Side-chain changes in a minibinder against an XRE-family antidote protein

The starting design was a 77-residue minibinder that laid two helices against a largely helical surface of its target, the plasmid maintenance system antidote protein (XRE family) from Desulfovibrionaceae. All structures and outcomes described here were computed predictions, not experimental measurements.

Target sequence: MRTPIHPGEILAEELEALHMSANQLAGYLKVPANRISQVLRGQRTVTADTARRLARFFGTTPQYWMNLQMLFEIDRDRLEEDKEAEIGSIPRFDAVDHCRA

Starting binder sequence: MSIPEIRRRLEAALDAVYGSWDRVKRAQRRLNAAEAGDSDSVPDRAADLEMQRRLFRRDFSRFEYYYQLLEDALARQ

A model of the two together, with the target as the first chain:
Amino acid sequence: MRTPIHPGEILAEELEALHMSANQLAGYLKVPANRISQVLRGQRTVTADTARRLARFFGTTPQYWMNLQMLFEIDRDRLEEDKEAEIGSIPRFDAVDHCRA
Amino acid sequence: MSIPEIRRRLEAALDAVYGSWDRVKRAQRRLNAAEAGDSDSVPDRAADLEMQRRLFRRDFSRFEYYYQLLEDALARQ
């Protein structure tokens, strides 16, 4: 079973390769240190603001970080056991009776 | 390319992303172990980690490509 990959895991690998602390990165990104530490722990969403700063620093696109976040959220949501059945019961829009009030 | 084929390629690309991420994590552990006790292998293990990180980025780019291709195809449907 695949465990969802939080963007903080990828960020942690980048920092490990640079021998850089969360505090050092936060200084470069001009953000509070707890924002970076919370992302690293998987406890904070990568927002567009954070993604743009990470992209600038690491030489990626902001979309790279936003897409990592998107994948994580969808994969995490799919782990909710009752939710898959409920979502599977939602009809396609073109199969519903359009009520005209 | 047909929507079923795009979906199949997207799923394969996603599988590759998870596989290459596991290899990055393993390569990092192997480098850390060499740094702690086998310094002669450190250069080779560091080079392997860098290669695995590049392969992960490639796999994620392929996932992004097929994801967008699917969205475009669905919009034309």

On the binder's first helix, Leu14, Asp15 and Tyr18 gathered around target Arg2, Trp21 lay against target Ile5, Glu9, Ile10 and Glu13, and Val24 and Gln28 also met Glu13. On its second helix, Arg53 and Arg57 formed salt bridges with target Glu14, while Phe56, Phe60, Glu64 and Tyr67 together covered target Ile10, Tyr64, Asn67, Leu68 and Met70. Each mutant was made from, and compared with, the best design at that point, termed the parent sequence.

The first mutant, Glu35Val, changed a first-helix residue that only grazed target His19. Its predicted affinity roughly equalled that of the parent sequence, which was retained. Val35 made no steady contact with the target, and binder Gln28 stopped packing against target Glu16. The glutamate had probably contributed little from the rim of the interface.

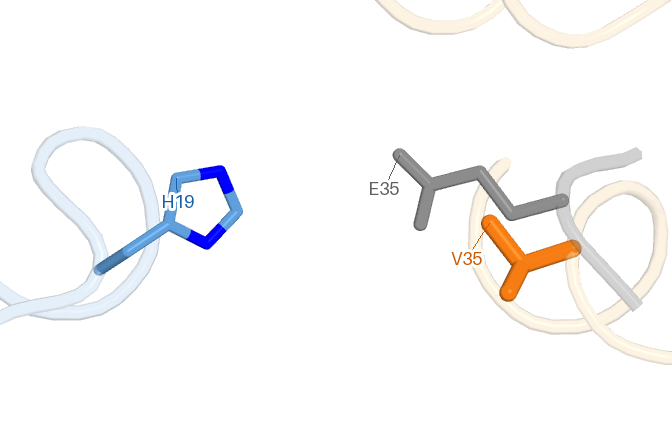
Glu35Val beside target His19, with the old side chain in gray, the new one in orange and the target residue in blue. In every panel, a dashed line is a polar contact in that particular model; only those that persist from model to model count as bonds in the text.

Gln28Tyr replaced a first-helix glutamine that rested against target Glu13 and Glu16. With this change in place, modelled binding was much weaker than for the parent sequence. Tyr28 touched both glutamates and added a hydrogen bond to Glu16, so the contacts alone did not explain the loss. A bulky, rigid ring may have been a poor match for this charged surface.

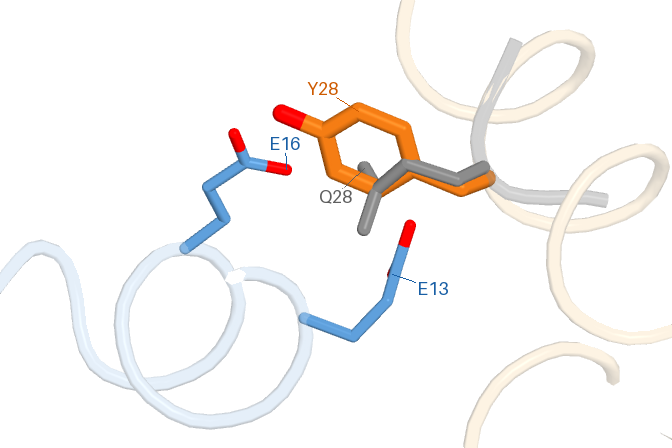
Gln28Tyr with target Glu13 and Glu16.

One helical turn earlier, Val24Asn altered a residue that packed against target Glu13. Versus the parent sequence, this mutant was predicted to bind worse. Asn24 scarcely reached Glu13. Valine probably lay along the nonpolar stem of the glutamate, a role less suited to an amide that favors contact with water.

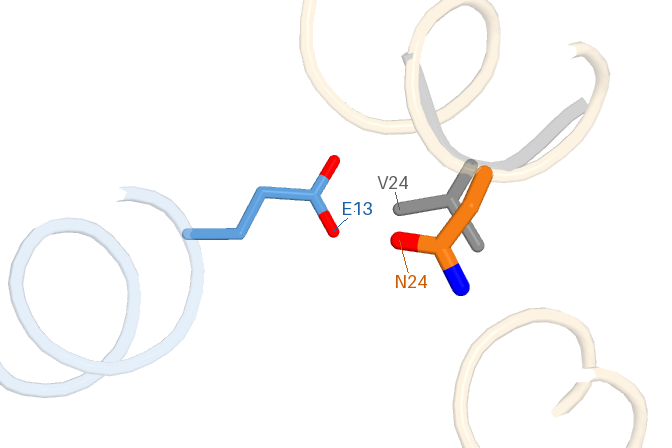
Val24Asn with target Glu13.

Leu14Val shortened a first-helix side chain that touched target Arg2 and Leu71. The predicted affinity conferred by this change exceeded that of the parent sequence, and the mutant became the new parent. Val14 kept only the Leu71 contact, but binder Tyr18 gained packing against target Pro4, binder Trp21 a hydrogen bond to target Glu9, and binder Phe63 packing against Leu71. The smaller residue may have let these aromatic groups settle more closely onto the target.

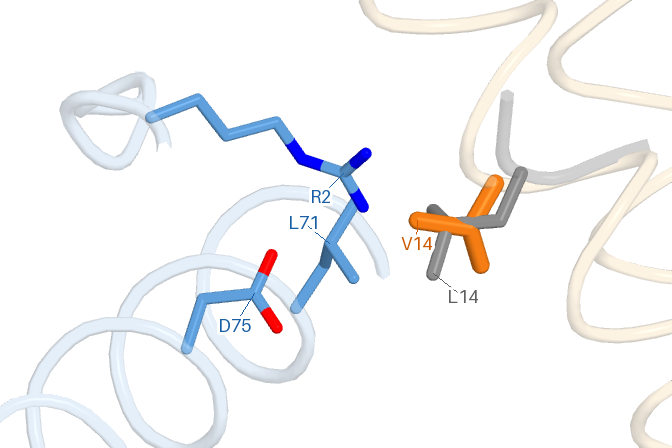
Leu14Val with target Arg2, Leu71 and Asp75.

On the second helix, Tyr67His exchanged the ring that lay against target Met70. With histidine in place, computed binding was about the same as for the parent sequence, and the change was not carried forward. His67 still packed against Met70, and binder Tyr18 gained packing against target Asp75. A smaller aromatic ring apparently sufficed beside the methionine.

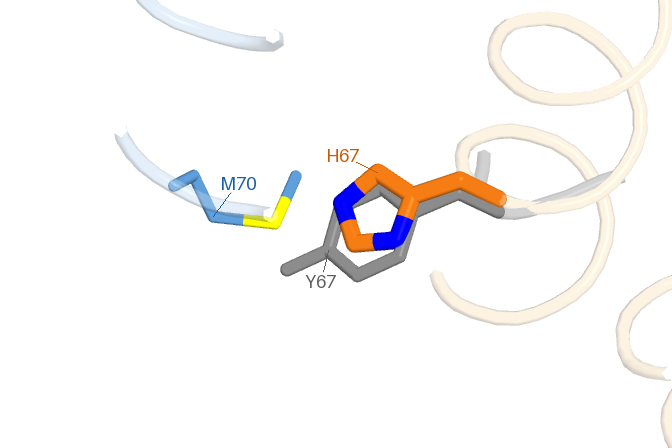
Tyr67His with target Met70.

Tyr67Ile put a branched aliphatic residue at the same Met70 contact. Relative to the parent sequence, the mutant was expected to bind less well. Ile67 made only glancing contact with Met70, and binder Val14 lost its packing against target Leu71. Taken with the histidine result, this suggested that a flat ring, which pairs well with methionine sulfur, mattered more than hydrophobicity alone.

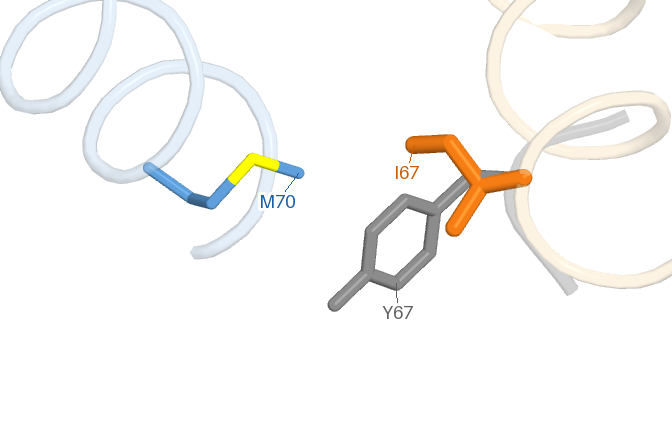
Tyr67Ile with target Met70.

Phe56Leu removed a second-helix ring that sat against target Ile10. The resulting predicted affinity trailed far behind that of the parent sequence. The mutant could not be placed reliably on the target, so its contacts were unknown. Leucine is also hydrophobic, but probably lacked the reach and broad face needed to fill this site.

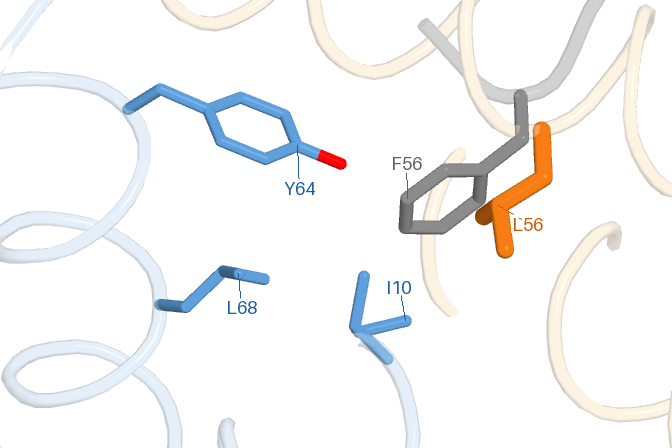
Phe56Leu with target Ile10, Tyr64 and Leu68.

Phe63Gln substituted an amide for a second-helix ring that contacted target Met70 and Leu71. With glutamine there, binding was predicted to be far weaker than for the parent sequence. No dependable bound arrangement emerged. The likely cause was the loss of nonpolar cover for two hydrophobic target side chains, which offer an amide little in return for shedding water.

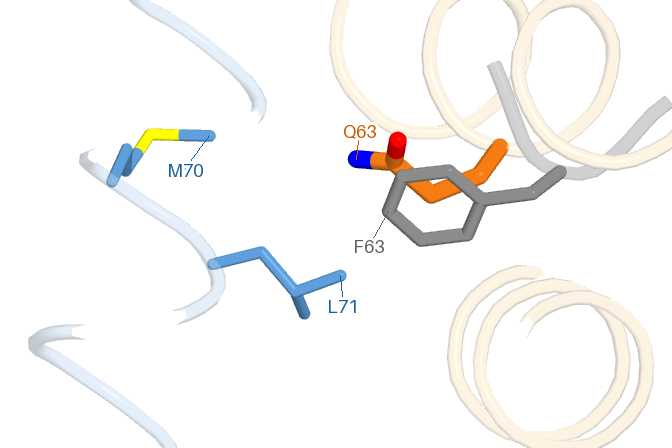
Phe63Gln with target Met70 and Leu71.

Gly37Ala added a methyl group to a binder loop residue that had no lasting contact with the target. Versus the parent sequence, the mutant bound about equally well in the prediction, and glycine was kept. Ala37 likewise stayed clear of the target, consistent with a neutral change. Packing between binder Tyr18 and target Asp75 appeared even with this remote change, suggesting that it reflected only a small shift in the model.

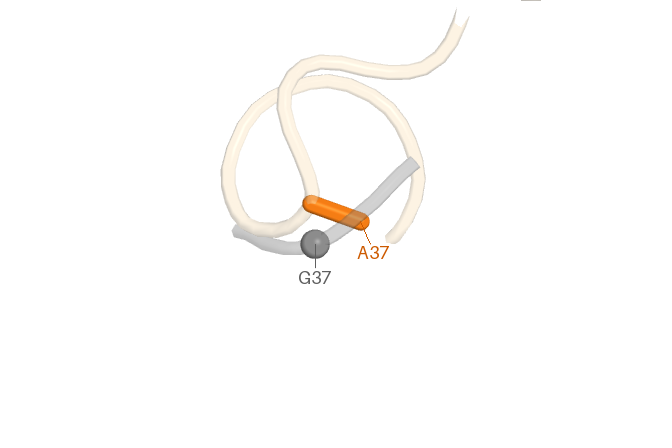
Gly37Ala, with no target residue near enough to be drawn.

Tyr18Glu replaced a first-helix tyrosine that lay against target Arg2, Pro4 and Ile5 and hydrogen-bonded to target Asp75. The computed affinity fell far below that of the parent sequence. The modelled complex was too uncertain for contacts to be assigned. Glutamate might in principle pair with Arg2, but it presumably gave up the ring's packing against the target loop and brought a negative charge near Asp75.

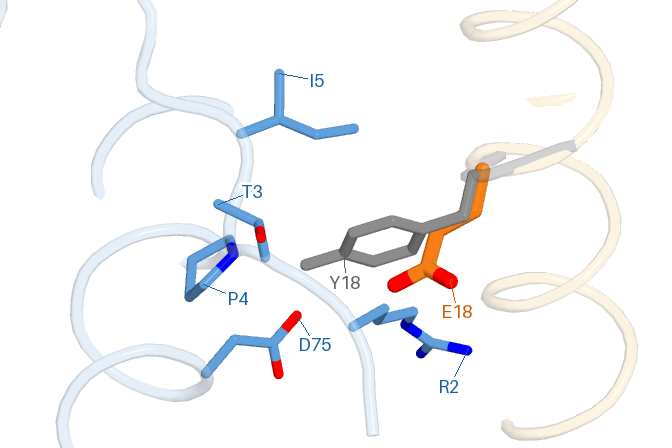
Tyr18Glu laid onto the pose of the earlier design, with target Arg2, Thr3, Pro4, Ile5 and Asp75.

Phe60Leu changed a second-helix residue nestled against target Tyr64, Asn67 and Leu68. With leucine in place, modelled binding was much weaker than for the parent sequence. Leu60 kept Tyr64 and Leu68 but no longer reached Asn67. New packing of binder Val17, Tyr18 and Phe56 against target Leu71, Asp75 and Leu68, respectively, did not compensate. The full phenyl ring seemed necessary to span this patch.

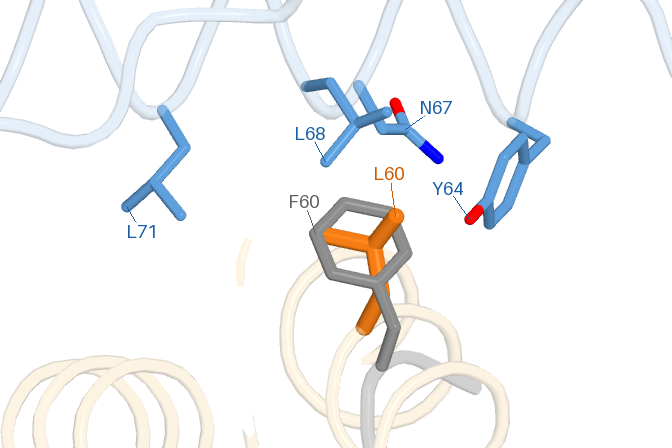
Phe60Leu with target Tyr64, Asn67, Leu68 and Leu71.

Glu35Thr placed a small polar residue where glutamate had brushed target His19. Compared with the parent sequence, the mutant was predicted to bind about as well, and it was not adopted. Thr35 formed no persistent target contact, and binder Tyr18 again packed against target Asp75. As with valine, the position appeared too peripheral for its chemistry to matter much.

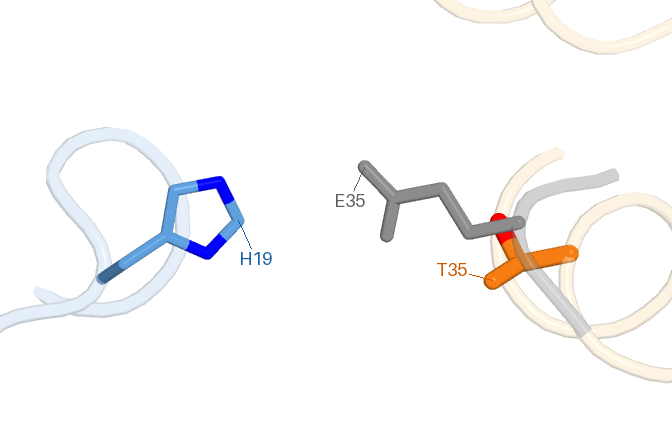
Glu35Thr with target His19.

Phe56Pro introduced proline into the second helix, in place of the ring that covered target Ile10. The expected affinity of this mutant lagged far behind that of the parent sequence. As with leucine at this position, no trustworthy binding mode was found. Besides removing the ring, proline lacks a backbone amide hydrogen and may have distorted the helix.

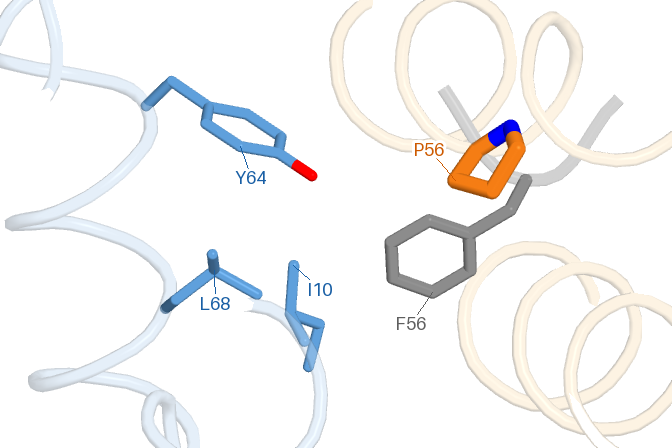
Phe56Pro laid onto the pose of the earlier design, with target Ile10, Tyr64 and Leu68.

Gln28Lys put a positive charge where glutamine had packed against target Glu13 and Glu16. With lysine in place, predicted binding was about the same as for the parent sequence, which remained unchanged. Lys28 packed against Glu13 and formed salt bridges with both glutamates, and binder Tyr18 gained packing against target Asp75. However, binder Asn32 lost a hydrogen bond to Glu16, and binder Arg53 traded its salt bridge with target Glu14 for one with Glu13. The gains and losses may have cancelled.

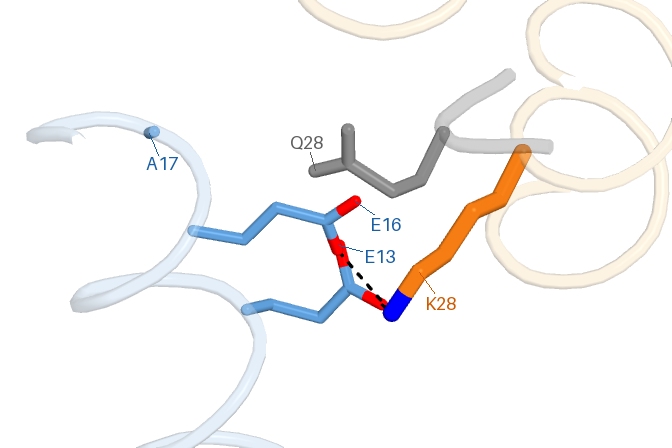
Gln28Lys with target Glu13, Glu16 and Ala17.

Gln28Arg presented a guanidinium group to the same pair of glutamates. Versus the parent sequence, this mutant was predicted to bind better, and it became the new parent, carrying both Val14 and Arg28. Arg28 formed a salt bridge with target Glu13 and packed against target Glu16, while binder Tyr18 again packed against target Asp75. Binder Arg53 gained a salt bridge to Glu13 without giving up target Glu14, and binder Asn32 kept its hydrogen bond. Unlike lysine, arginine appeared to add charge pairing without costing these neighbors their partners.

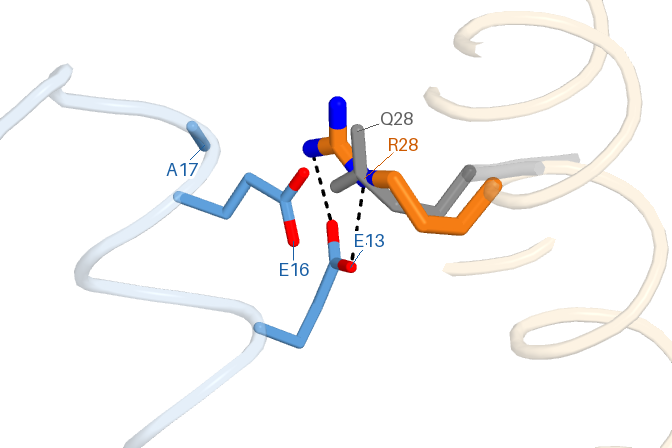
Gln28Arg with target Glu13, Glu16 and Ala17.

Arg28Leu exchanged that arginine, paired with target Glu13 and resting on Glu16, for a nonpolar residue. The modelled affinity conferred by leucine trailed that of the parent sequence. Leu28 touched both glutamates but could form no salt bridge, which suggested that packing alone did not replace charge pairing on this acidic patch.

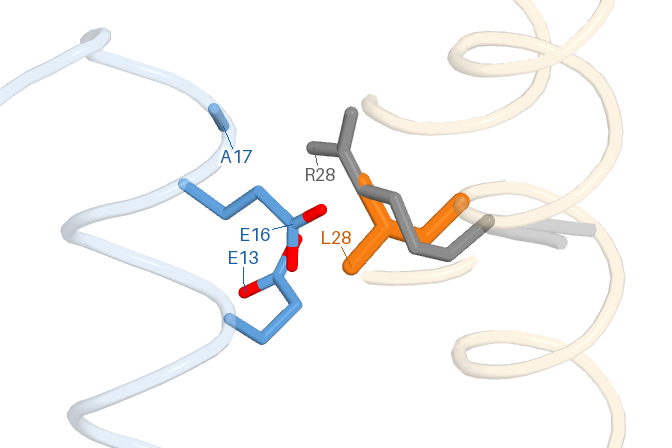
Arg28Leu with target Glu13, Glu16 and Ala17.

Phe60Ile placed a beta-branched residue where the ring had met target Tyr64, Asn67 and Leu68. With this change, computed binding was far weaker than for the parent sequence. Like leucine, Ile60 contacted Tyr64 and Leu68 but missed Asn67. The agreement between the two aliphatic mutants pointed to a need for the size and flat shape of phenylalanine.

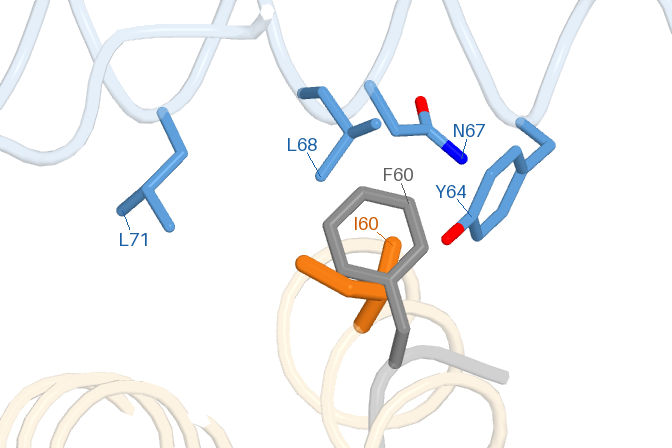
Phe60Ile with target Tyr64, Asn67, Leu68 and Leu71.

Asn32Tyr enlarged a first-helix residue that hydrogen-bonded to target Glu16. Against the parent sequence, the mutant was expected to bind about equally well, and asparagine was retained. Tyr32 also hydrogen-bonded to Glu16 and added packing against it, but extra contact at this polar edge was apparently worth little.

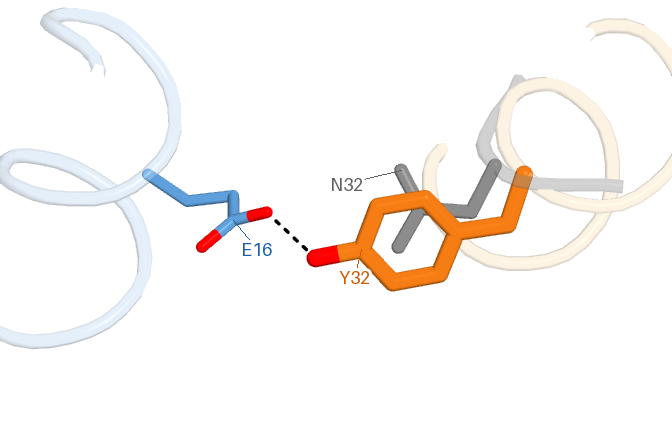
Asn32Tyr with target Glu16.

The best design overall combined Leu14Val and Gln28Arg. It was predicted to bind far better than the starting design, and its interface was modelled with confidence.

Final binder sequence: MSIPEIRRRLEAAVDAVYGSWDRVKRARRRLNAAEAGDSDSVPDRAADLEMQRRLFRRDFSRFEYYYQLLEDALARQ

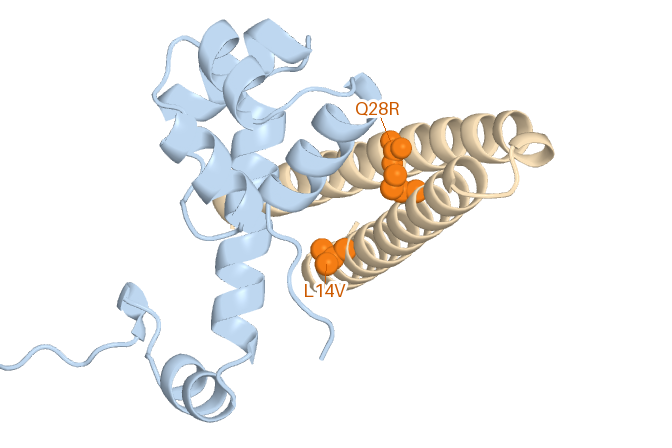
The whole final complex, with the target in pale blue, the binder in pale orange and the side chains changed by Leu14Val and Gln28Arg as orange spheres.

Taken together, the predictions favored a binder with an aromatic core at the interface: Tyr18 against the target's N-terminal loop and Asp75, Phe56 on target Ile10, Phe60 across target Tyr64, Asn67 and Leu68, and Phe63 over target Met70 and Leu71. Every non-aromatic replacement tried at these positions carried a large predicted penalty, even when it was hydrophobic. Binder Trp21 also lay broadly against the target, and binder Asp15, Arg53 and Glu64 supplied polar contacts, but none of these was varied.

Around that core, the predictions favored valine over leucine at binder position 14, nonpolar valine over asparagine at 24, and a ring, tyrosine or histidine, over isoleucine at 67. The acidic patch of target Glu13, Glu14 and Glu16 was best met by arginine at binder position 28, with the neighboring polar contacts intact. Lysine there brought no predicted gain, while leucine and especially tyrosine were residues to avoid. The changes tried at binder positions 32, 35 and 37, at or beyond the rim of the interface, made little difference to predicted binding.